Phosphopantetheine attachment domains are small helical carriers that hold their cofactor arm on a conserved serine. This one, from Roseobacteraceae, poses a mixed chemical problem: a greasy patch made by helices and loops, with acidic and polar groups set in and around it. A binder has to fill the patch without stranding its own charges or hydrogen-bonding groups. The binder here is a nanobody that reaches the site with all three CDRs. Everything below about structure or binding is a model's prediction; none of it has been measured.

Target, the phosphopantetheine attachment site: MADTAQLAEKILEFLRDEIDDEDVALDAQTALFSDGLIDSFAMAGLIEFLEEETGKTIAQSDVVLENFDSIEKIVAFLSQD

Starting nanobody: QVQLVESGGGLVQAGGSLRLSCAASRRLSDYADMAWFRQAPGKEREFVAKIMWVFGIATYGDSVKGRFTISRDKGKNTVYLQMDSLKPEDTAVYYCAALEPIRVGGRRVRKAYWGQGTQVTVSS

Predicted starting complex, target first:
Amino acid sequence: MADTAQLAEKILEFLRDEIDDEDVALDAQTALFSDGLIDSFAMAGLIEFLEEETGKTIAQSDVVLENFDSIEKIVAFLSQD
Amino acid sequence: QVQLVESGGGLVQAGGSLRLSCAASRRLSDYADMAWFRQAPGKEREFVAKIMWVFGIATYGDSVKGRFTISRDKGKNTVYLQMDSLKPEDTAVYYCAALEPIRVGGRRVRKAYWGQGTQVTVSS
Repeated sequence: MADTAQLAEKILEFLRDEIDDEDVALDAQTALFSDGLIDSFAMAGLIEFLEEETGKTIAQSDVVLENFDSIEKIVAFLSQD
Repeated sequence: QVQLVESGGGLVQAGGSLRLSCAASRRLSDYADMAWFRQAPGKEREFVAKIMWVFGIATYGDSVKGRFTISRDKGKNTVYLQMDSLKPEDTAVYYCAALEPIRVGGRRVRKAYWGQGTQVTVSS
């Protein structure tokens, strides 16, 4: 089983680099896409990062808001097997 | 390459509505953004609305929020802009844009494609 806390921290670091360092409050429950915090270009980078970090392949059919709209959801999706 | 073709522009009275369409010549990347911009004579191009292709999530410029609605039909490779409660200051050429990630020398960069524009004129 992947260390979910470690994965969440790595995703947080990736997203902070992507969003810049402004006054954005970013935590595990922050809506990423539905609030417009990150765009599709950043999402392409995020998917690549996640596949490299976990060694998993993310199917396009799994790229849905319920799996990706927060760090919490991403970690849950990637931990379910 | 993608070609974008706008349609639906025209002359409308203040308070009226118009619906713009923009058809893409091929299937877009799921990691694309589609957007509408506008440019009035003597002014810089202004962001109007953006939609994430994969999720259908929309973002709006402050001047049109609450009056304009962007939507898309992935099956038709088409994005729409429903413009309600039109004002004379909405008069502009409206441009469709697609932003896709591509790789150049191993780095991911944004590639922008633009349509020819469609004129919207709102008379008082």

Numbers run sequentially along each chain as shown, not by an antibody scheme. In the starting model, binder Phe55 and Ile57 cover the target's Phe33 and Leu65, binder Arg103 and Arg108 pair with target Glu48, and binder Asp33 hydrogen-bonds to target Ser40.

## Mutant 1: Phe55Tyr and Ile57Val

Both swaps are in CDR2. Phe55 sits among the target's Phe33, Met43, Val63, Val64 and Leu65, while Ile57 touches Phe33, Ser34 and Leu65. Once both are made, the binder is predicted to grip the target more loosely than the starting design does, so the start remains the running best. Tyr55 keeps only Met43 and Val63, and Val57 loses Ser34. A likely reason is that the pair puts a polar hydroxyl and a smaller side chain where the target is mostly greasy.

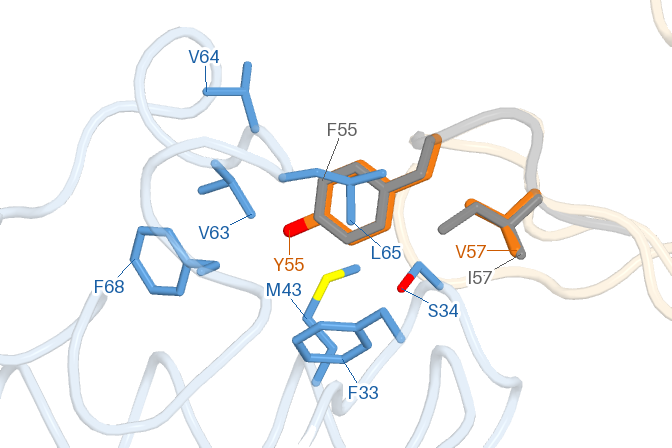
Phe55Tyr and Ile57Val beside the target's Phe33, Met43, Val63 and Leu65, with the old side chains gray, the new ones orange and the target blue. Throughout, dashed lines are the polar contacts of just the one model drawn; the description keeps to bonds found in a majority of the models.

## Mutant 2: Asp30Phe and Arg110Gln

Asp30, in CDR1, hydrogen-bonds to target Gln60. Arg110, in CDR3, forms a salt bridge with target Asp39 and lies along Phe41. In terms of binding the target, the two swaps together presumably make the binder superior to the running best, and both are carried forward. Phe30 now covers Gln60 and reaches Val63, while Gln110 stays against Phe41. Binder Lys50 takes up the salt bridge with Asp39. The gain may come from putting a greasy ring near Val63, but the pair doesn't show which swap matters.

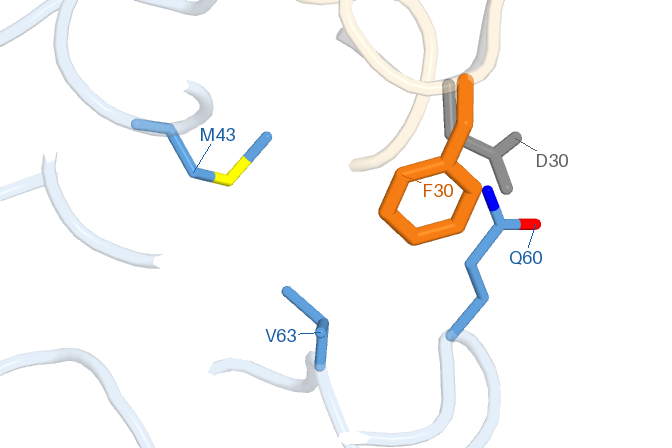
Asp30Phe beside the target's Met43, Gln60 and Val63.

## Mutant 3: Phe30Val and Asp33Lys

Phe30 touches the target's Gln60 and Val63. Asp33, also in CDR1, hydrogen-bonds to Ser40 through both that residue's side chain and its backbone, despite sitting close to the like-charged Asp39. The double swap leaves the binder's predicted hold on the target much looser than the running best's, and neither change is kept. Val30 reaches only Gln60. Lys33 gains a salt bridge with Asp39 but loses every contact with Ser40. The new charge pair probably doesn't repay those lost hydrogen bonds, though the smaller residue at 30 may also contribute.

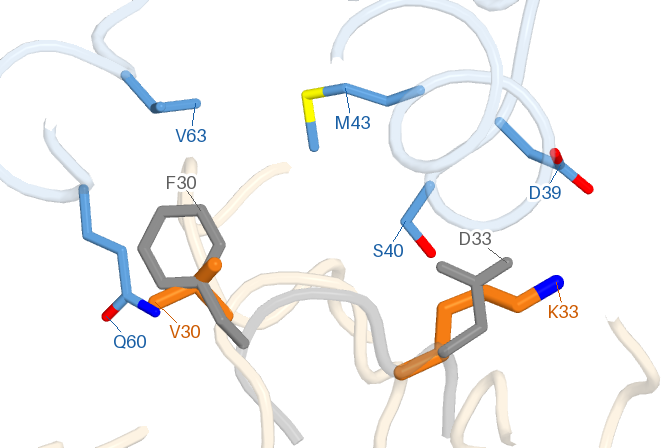
Asp33Lys and Phe30Val beside the target's Asp39, Ser40, Gln60 and Val63.

## Mutant 4: Asp33Asn

This single swap keeps the size of Asp33 but removes its charge, and with it the repulsion from target Asp39. The old residue holds Ser40 by side chain and backbone. Predicted binding by the Asp33Asn variant trails that of the running best by a wide margin, so Asp33 stays. Asn33 keeps a hydrogen bond to the Ser40 side chain but loses the one to its backbone. A neutral amide is probably a weaker hydrogen-bonding partner here than a charged carboxylate.

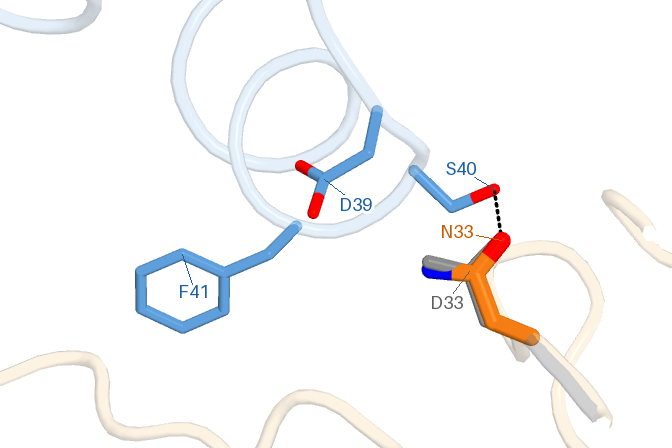
Asp33Asn beside the target's Asp39, Ser40 and Phe41.

## Mutant 5: Phe30Leu

Phe30 covers the target's Gln60 and Val63, and this swap exchanges its ring for a smaller, still greasy side chain. Once it is made, the binder is predicted to grip the target more tightly than the running best does, and Leu30 is carried forward. Leu30 touches the same two residues. Nearby, binder Val54 now reaches Val63, perhaps because the smaller side chain leaves room, while the backbone hydrogen bond from binder Ala32 to Ser40 disappears. These mixed changes don't clearly explain the gain.

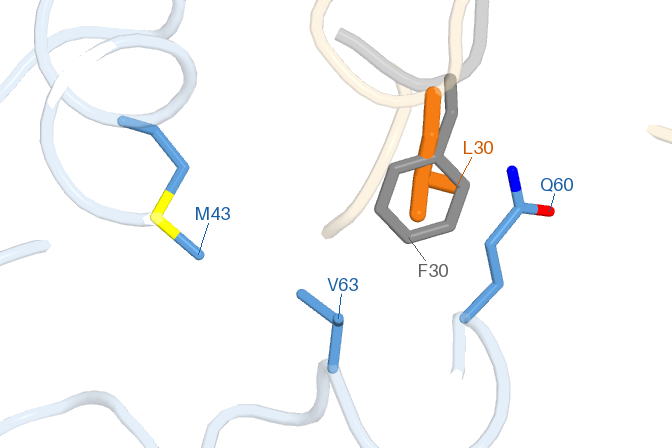
Phe30Leu beside the target's Met43, Gln60 and Val63.

## Mutant 6: Leu30Phe and Lys111Ser

Leu30 goes back to the ring it replaced, and Lys111, a CDR3 residue with no steady contact with the target, becomes serine. In terms of binding the target, the pair presumably makes the binder inferior to the running best, so Leu30 and Lys111 stay. Phe30 still covers Gln60 and Val63, and Ala32 recovers its hydrogen bond to Ser40, but Val54 loses Val63. Losing a positive charge near an acidic target may also cost something; the pair can't separate the two effects.

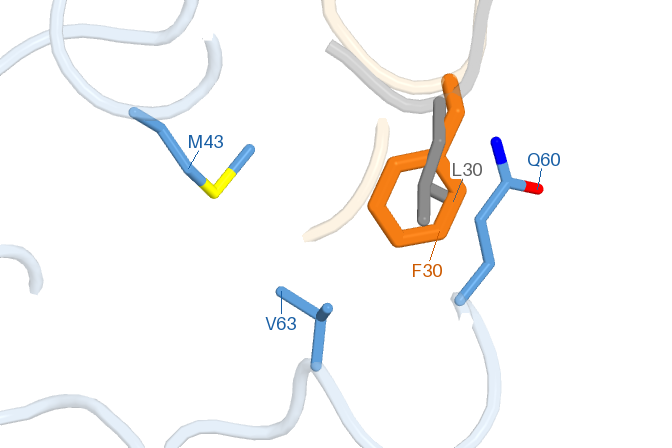
Leu30Phe beside the target's Met43, Gln60 and Val63.

## Mutant 7: Tyr31Lys, Phe55Gly, Pro101Thr and Val109Thr

Four residues change across the three CDRs. Tyr31 lies on the target's Met43, Ala44 and Ile47; Phe55 fills the patch from Phe33 to Leu65; Pro101 rests on Phe41 and Ala44; Val109 only grazes Phe41. The set leaves the binder's predicted hold far looser than the running best's, and all four swaps are dropped. The model doesn't place this variant reliably, so there are no new contacts to read. The likely reason is the loss of so much greasy surface at once, with no single swap to blame.

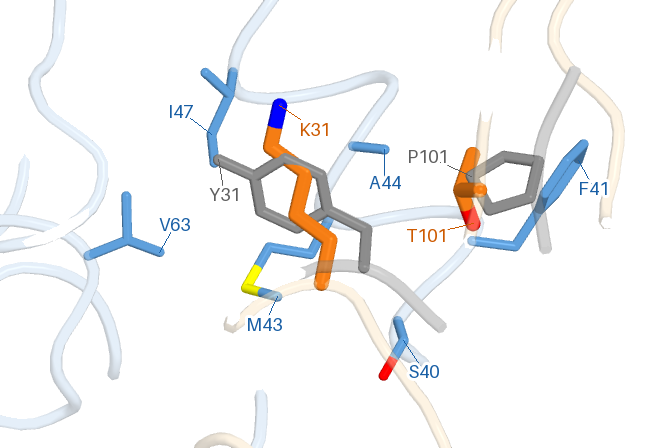
Tyr31Lys and Pro101Thr beside the target's Phe41, Met43, Ala44 and Ile47.

## Mutant 8: Ala32Ile, Ile57Thr and Ala112Asp

Ala32, in CDR1, makes only slight contact with target Ser40. Ile57 lies on Phe33 and Leu65, and Ala112, in CDR3, has no steady contact. Predicted binding by this triple variant surpasses that of the running best, and all three swaps are carried forward. The Thr57 side chain hydrogen-bonds to the backbone of Phe33 and still touches Phe33 and Ser34. The backbone of Ile32 hydrogen-bonds to Ser40, and Asp33 regains its fuller set of contacts there. Thr57 plausibly helps by satisfying a polar backbone group, but the three swaps aren't tested apart.

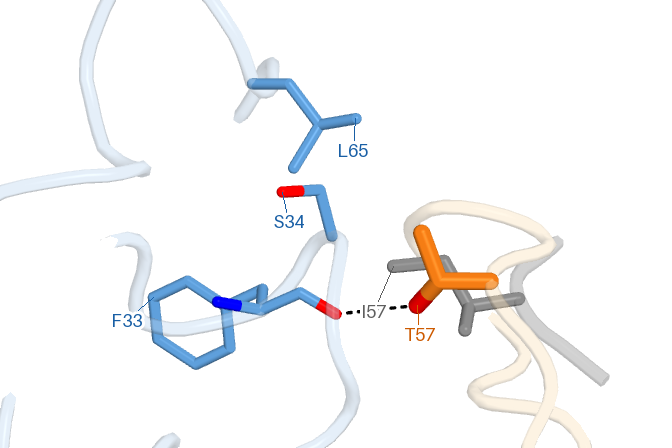
Ile57Thr beside the target's Phe33, Ser34 and Leu65.

## Mutant 9: Leu30Tyr, Asp33Val, Pro101Leu and Arg103Asn

Leu30 touches target Gln60, Asp33 hydrogen-bonds to Ser40, Pro101 rests on Phe41 and Ala44, and Arg103 forms a salt bridge with Glu48. Once all four are swapped, the binder is predicted to grip the target far more loosely than the running best does, and none is kept. No reliable placement comes out of the model. Valine can't make the hydrogen bonds of Asp33, and asparagine lacks the charge to pair with Glu48, so either loss could contribute.

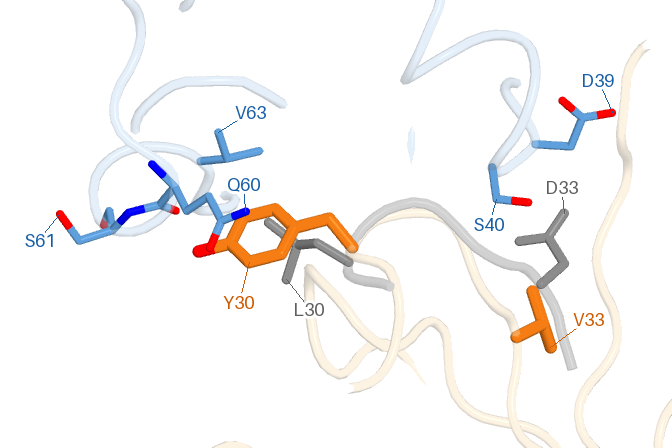
Leu30Tyr and Asp33Val beside the target's Asp39, Ser40, Gln60 and Val63.

## Mutant 10: Met52Gln

Met52, in CDR2, touches the target's Phe33, Asp39, Ser40 and Met43. The swap keeps a long side chain but makes its end polar. In terms of binding the target, it presumably makes the binder far inferior to the running best, so Met52 stays. Gln52 gains a hydrogen bond to Ser40 but loses the broad greasy contact. One polar contact probably can't make up for that.

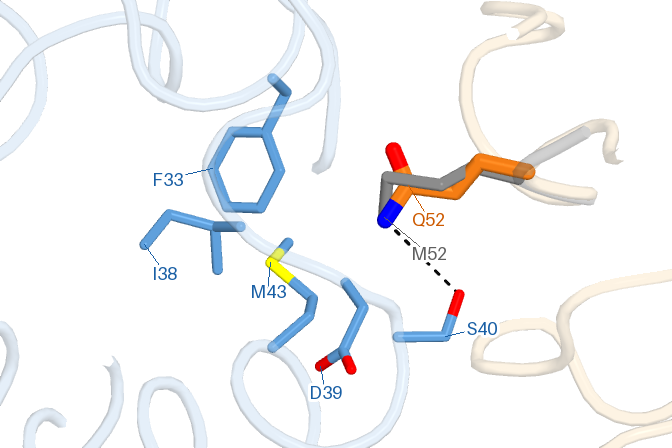
Met52Gln beside the target's Phe33, Asp39, Ser40 and Met43.

## Mutant 11: Ile32Trp

The backbone of Ile32 hydrogen-bonds to target Ser40, and this swap puts a much larger side chain at that position. It leaves the binder's predicted hold on the target much looser than the running best's, and Ile32 stays. The backbone hydrogen bond survives and Lys50 gains a salt bridge with Asp39, though Met52 loses Met43. The contacts alone don't account for so large a drop; the bulk of tryptophan may simply fit poorly.

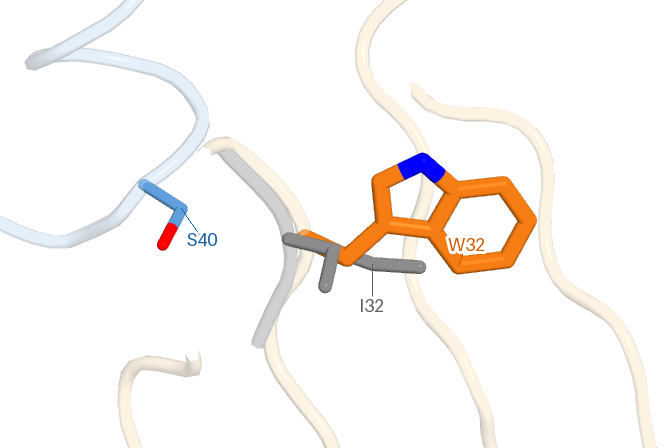
Ile32Trp beside the target's Ser40.

## Mutant 12: Ser29Ala, Leu30Phe, Met34Leu and Leu99Phe

Of these four residues, only Leu30 touches the target, at Gln60. Ser29 and Met34, in CDR1, and Leu99, in CDR3, have no steady contact with it. Predicted binding by this variant surpasses that of the running best, and all four swaps are carried forward. Phe30 covers Gln60 and Val63, while Val54 loses Val63. The wider reach of the ring may help, but the three swaps away from the interface could matter as much.

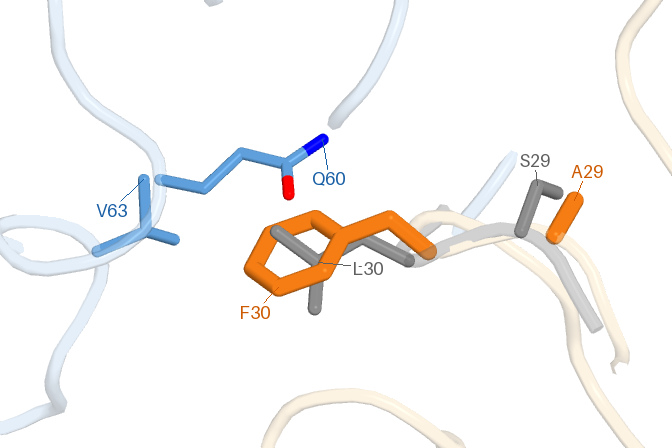
Leu30Phe and Ser29Ala beside the target's Gln60 and Val63.

## Mutant 13: Tyr31Ser, Asp33Arg and Arg108Tyr

Tyr31 lies on the target's Met43 and Ile47, and Asp33 hydrogen-bonds to Ser40. Arg108, in CDR3, now pairs with Glu18, hydrogen-bonds to the backbone of Phe41 and lies across Phe41, Ala44 and Gly45. Once all three are swapped, the binder is predicted to grip the target far more loosely than the running best does, so the originals stay. The variant has no dependable modelled position. Tyrosine can't replace the positive charge of Arg108, which is one plausible cause among three.

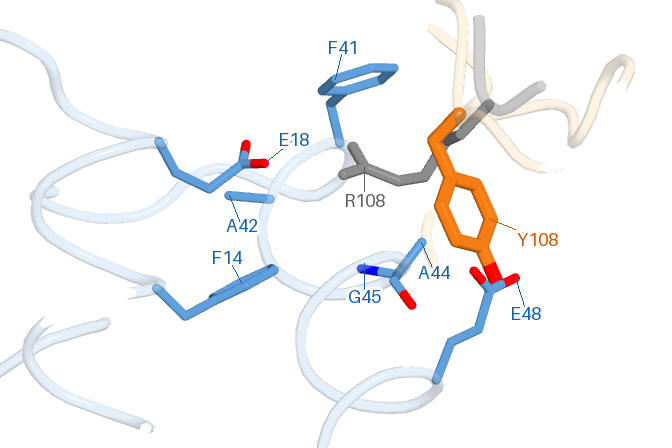
Arg108Tyr, laid onto the earlier design's pose, beside the target's Glu18, Phe41, Ala44 and Gly45.

## Mutant 14: Phe30Tyr, Ile32Gly and Arg103Ile

Phe30 covers the target's Gln60 and Val63, Ile32 hydrogen-bonds to Ser40 through its backbone, and Arg103 pairs with Glu48. In terms of binding the target, the three swaps presumably make the binder far inferior to the running best, and none is kept. Tyr30 gains a hydrogen bond to the backbone of Gln60 but loses Val63, Gly32 keeps its backbone bond, and Ile103 touches nothing steadily. The lost salt bridge is a likely contributor, though not an isolated one.

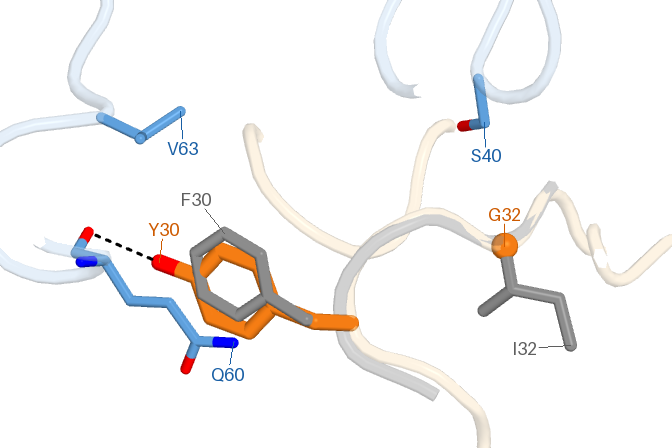
Phe30Tyr and Ile32Gly beside the target's Ser40, Gln60 and Val63.

## Mutant 15: Phe55Tyr

This swap, first seen in mutant 1, is now made alone. Phe55 touches the target's Phe33, Met43, Val63, Val64 and Leu65. Phe55Tyr leaves the binder's predicted hold looser than the running best's, and Phe55 stays. Tyr55 touches the same five residues, so the contact pattern doesn't explain the drop. The added hydroxyl probably sits badly in such greasy surroundings.

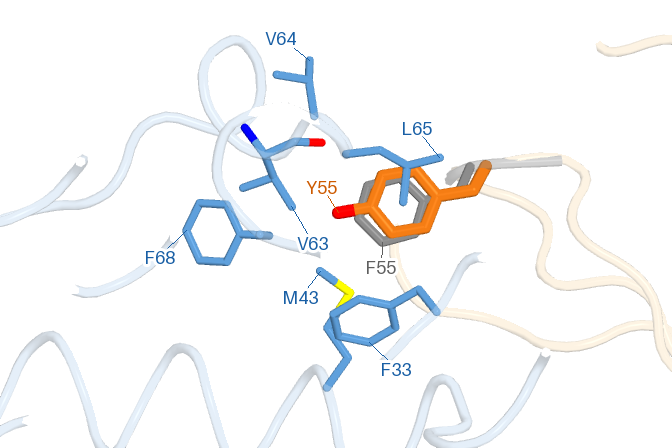
Phe55Tyr beside the target's Phe33, Met43, Val63, Val64 and Leu65.

## Mutant 16: Pro101Tyr

Pro101, in CDR3, rests on the target's Phe41 and Ala44. Predicted binding by the Pro101Tyr variant trails that of the running best, so the proline stays. Tyr101 keeps both contacts and adds a hydrogen bond to Glu48, and Val54 gains Met43. On contacts alone this looks like a gain, so they don't explain the result; the larger side chain may disturb the fit.

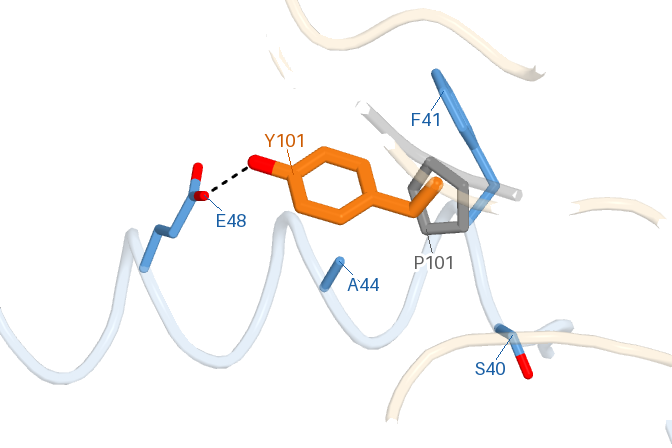
Pro101Tyr beside the target's Phe41, Ala44 and Glu48.

## Mutant 17: Phe30Asp and Thr57Ile

Both positions return to their starting residues. Phe30 covers the target's Gln60 and Val63, and Thr57 hydrogen-bonds to the backbone of Phe33. Once both are swapped, the binder is predicted to grip the target more loosely than the running best does, so Phe30 and Thr57 stay. Asp30 only grazes Gln60, and Ile57 keeps Phe33 and Ser34 without the hydrogen bond. The pair probably loses both greasy cover and a polar match.

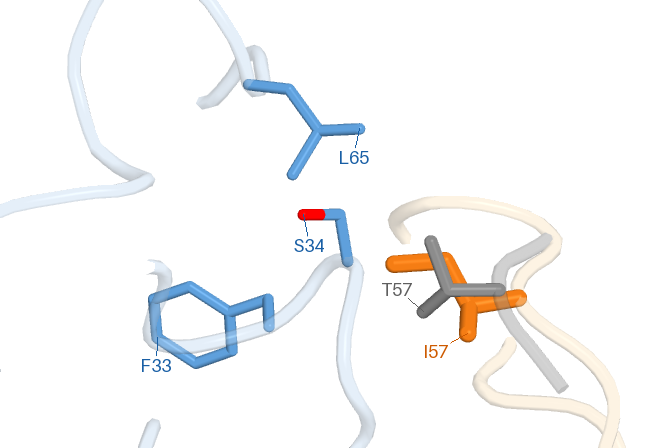
Thr57Ile beside the target's Phe33, Ser34 and Leu65.

## The overall best

The best design is the one set by mutant 12, predicted to bind far better than the start. It combines Ser29Ala, Asp30Phe, Ala32Ile, Met34Leu, Ile57Thr, Leu99Phe, Arg110Gln and Ala112Asp.

Final nanobody: QVQLVESGGGLVQAGGSLRLSCAASRRLAFYIDLAWFRQAPGKEREFVAKIMWVFGTATYGDSVKGRFTISRDKGKNTVYLQMDSLKPEDTAVYYCAAFEPIRVGGRRVQKDYWGQGTQVTVSS

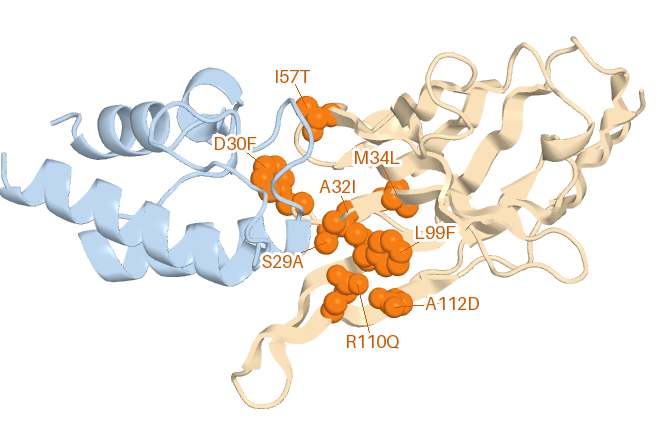
The whole final complex, with the target pale blue, the binder pale orange and the side chains that differ from the start shown as orange spheres.

## What this target wants from a binder

The predictions favor greasy side chains over the patch. Phe55 and Met52 have the clearest support, since a more polar replacement at either one is costly on its own. Tyr31 also seems to belong here, though it is only ever replaced alongside other residues. Position 30 favors Phe or Leu over Asp, but the order of those two depends on what else changes.

Polar groups pay where they have a definite partner. Asp33 suits Ser40 even with Asp39 nearby, and neither removing nor reversing its charge helps. Thr57 looks better than Ile through its hydrogen bond to Phe33, although both comparisons include other swaps. Arg103 and Arg108 answer the acidic Glu48 and Glu18, and every variant that loses either one does far worse, always with other changes present.

Size matters too. Position 32 accepts Ile but not Trp, and Pro101 is better left alone than enlarged to Tyr. What the predictions advise against is adding hydroxyls to the greasy patch, trading broad contact for a single hydrogen bond, or judging a swap only by the contacts it gains.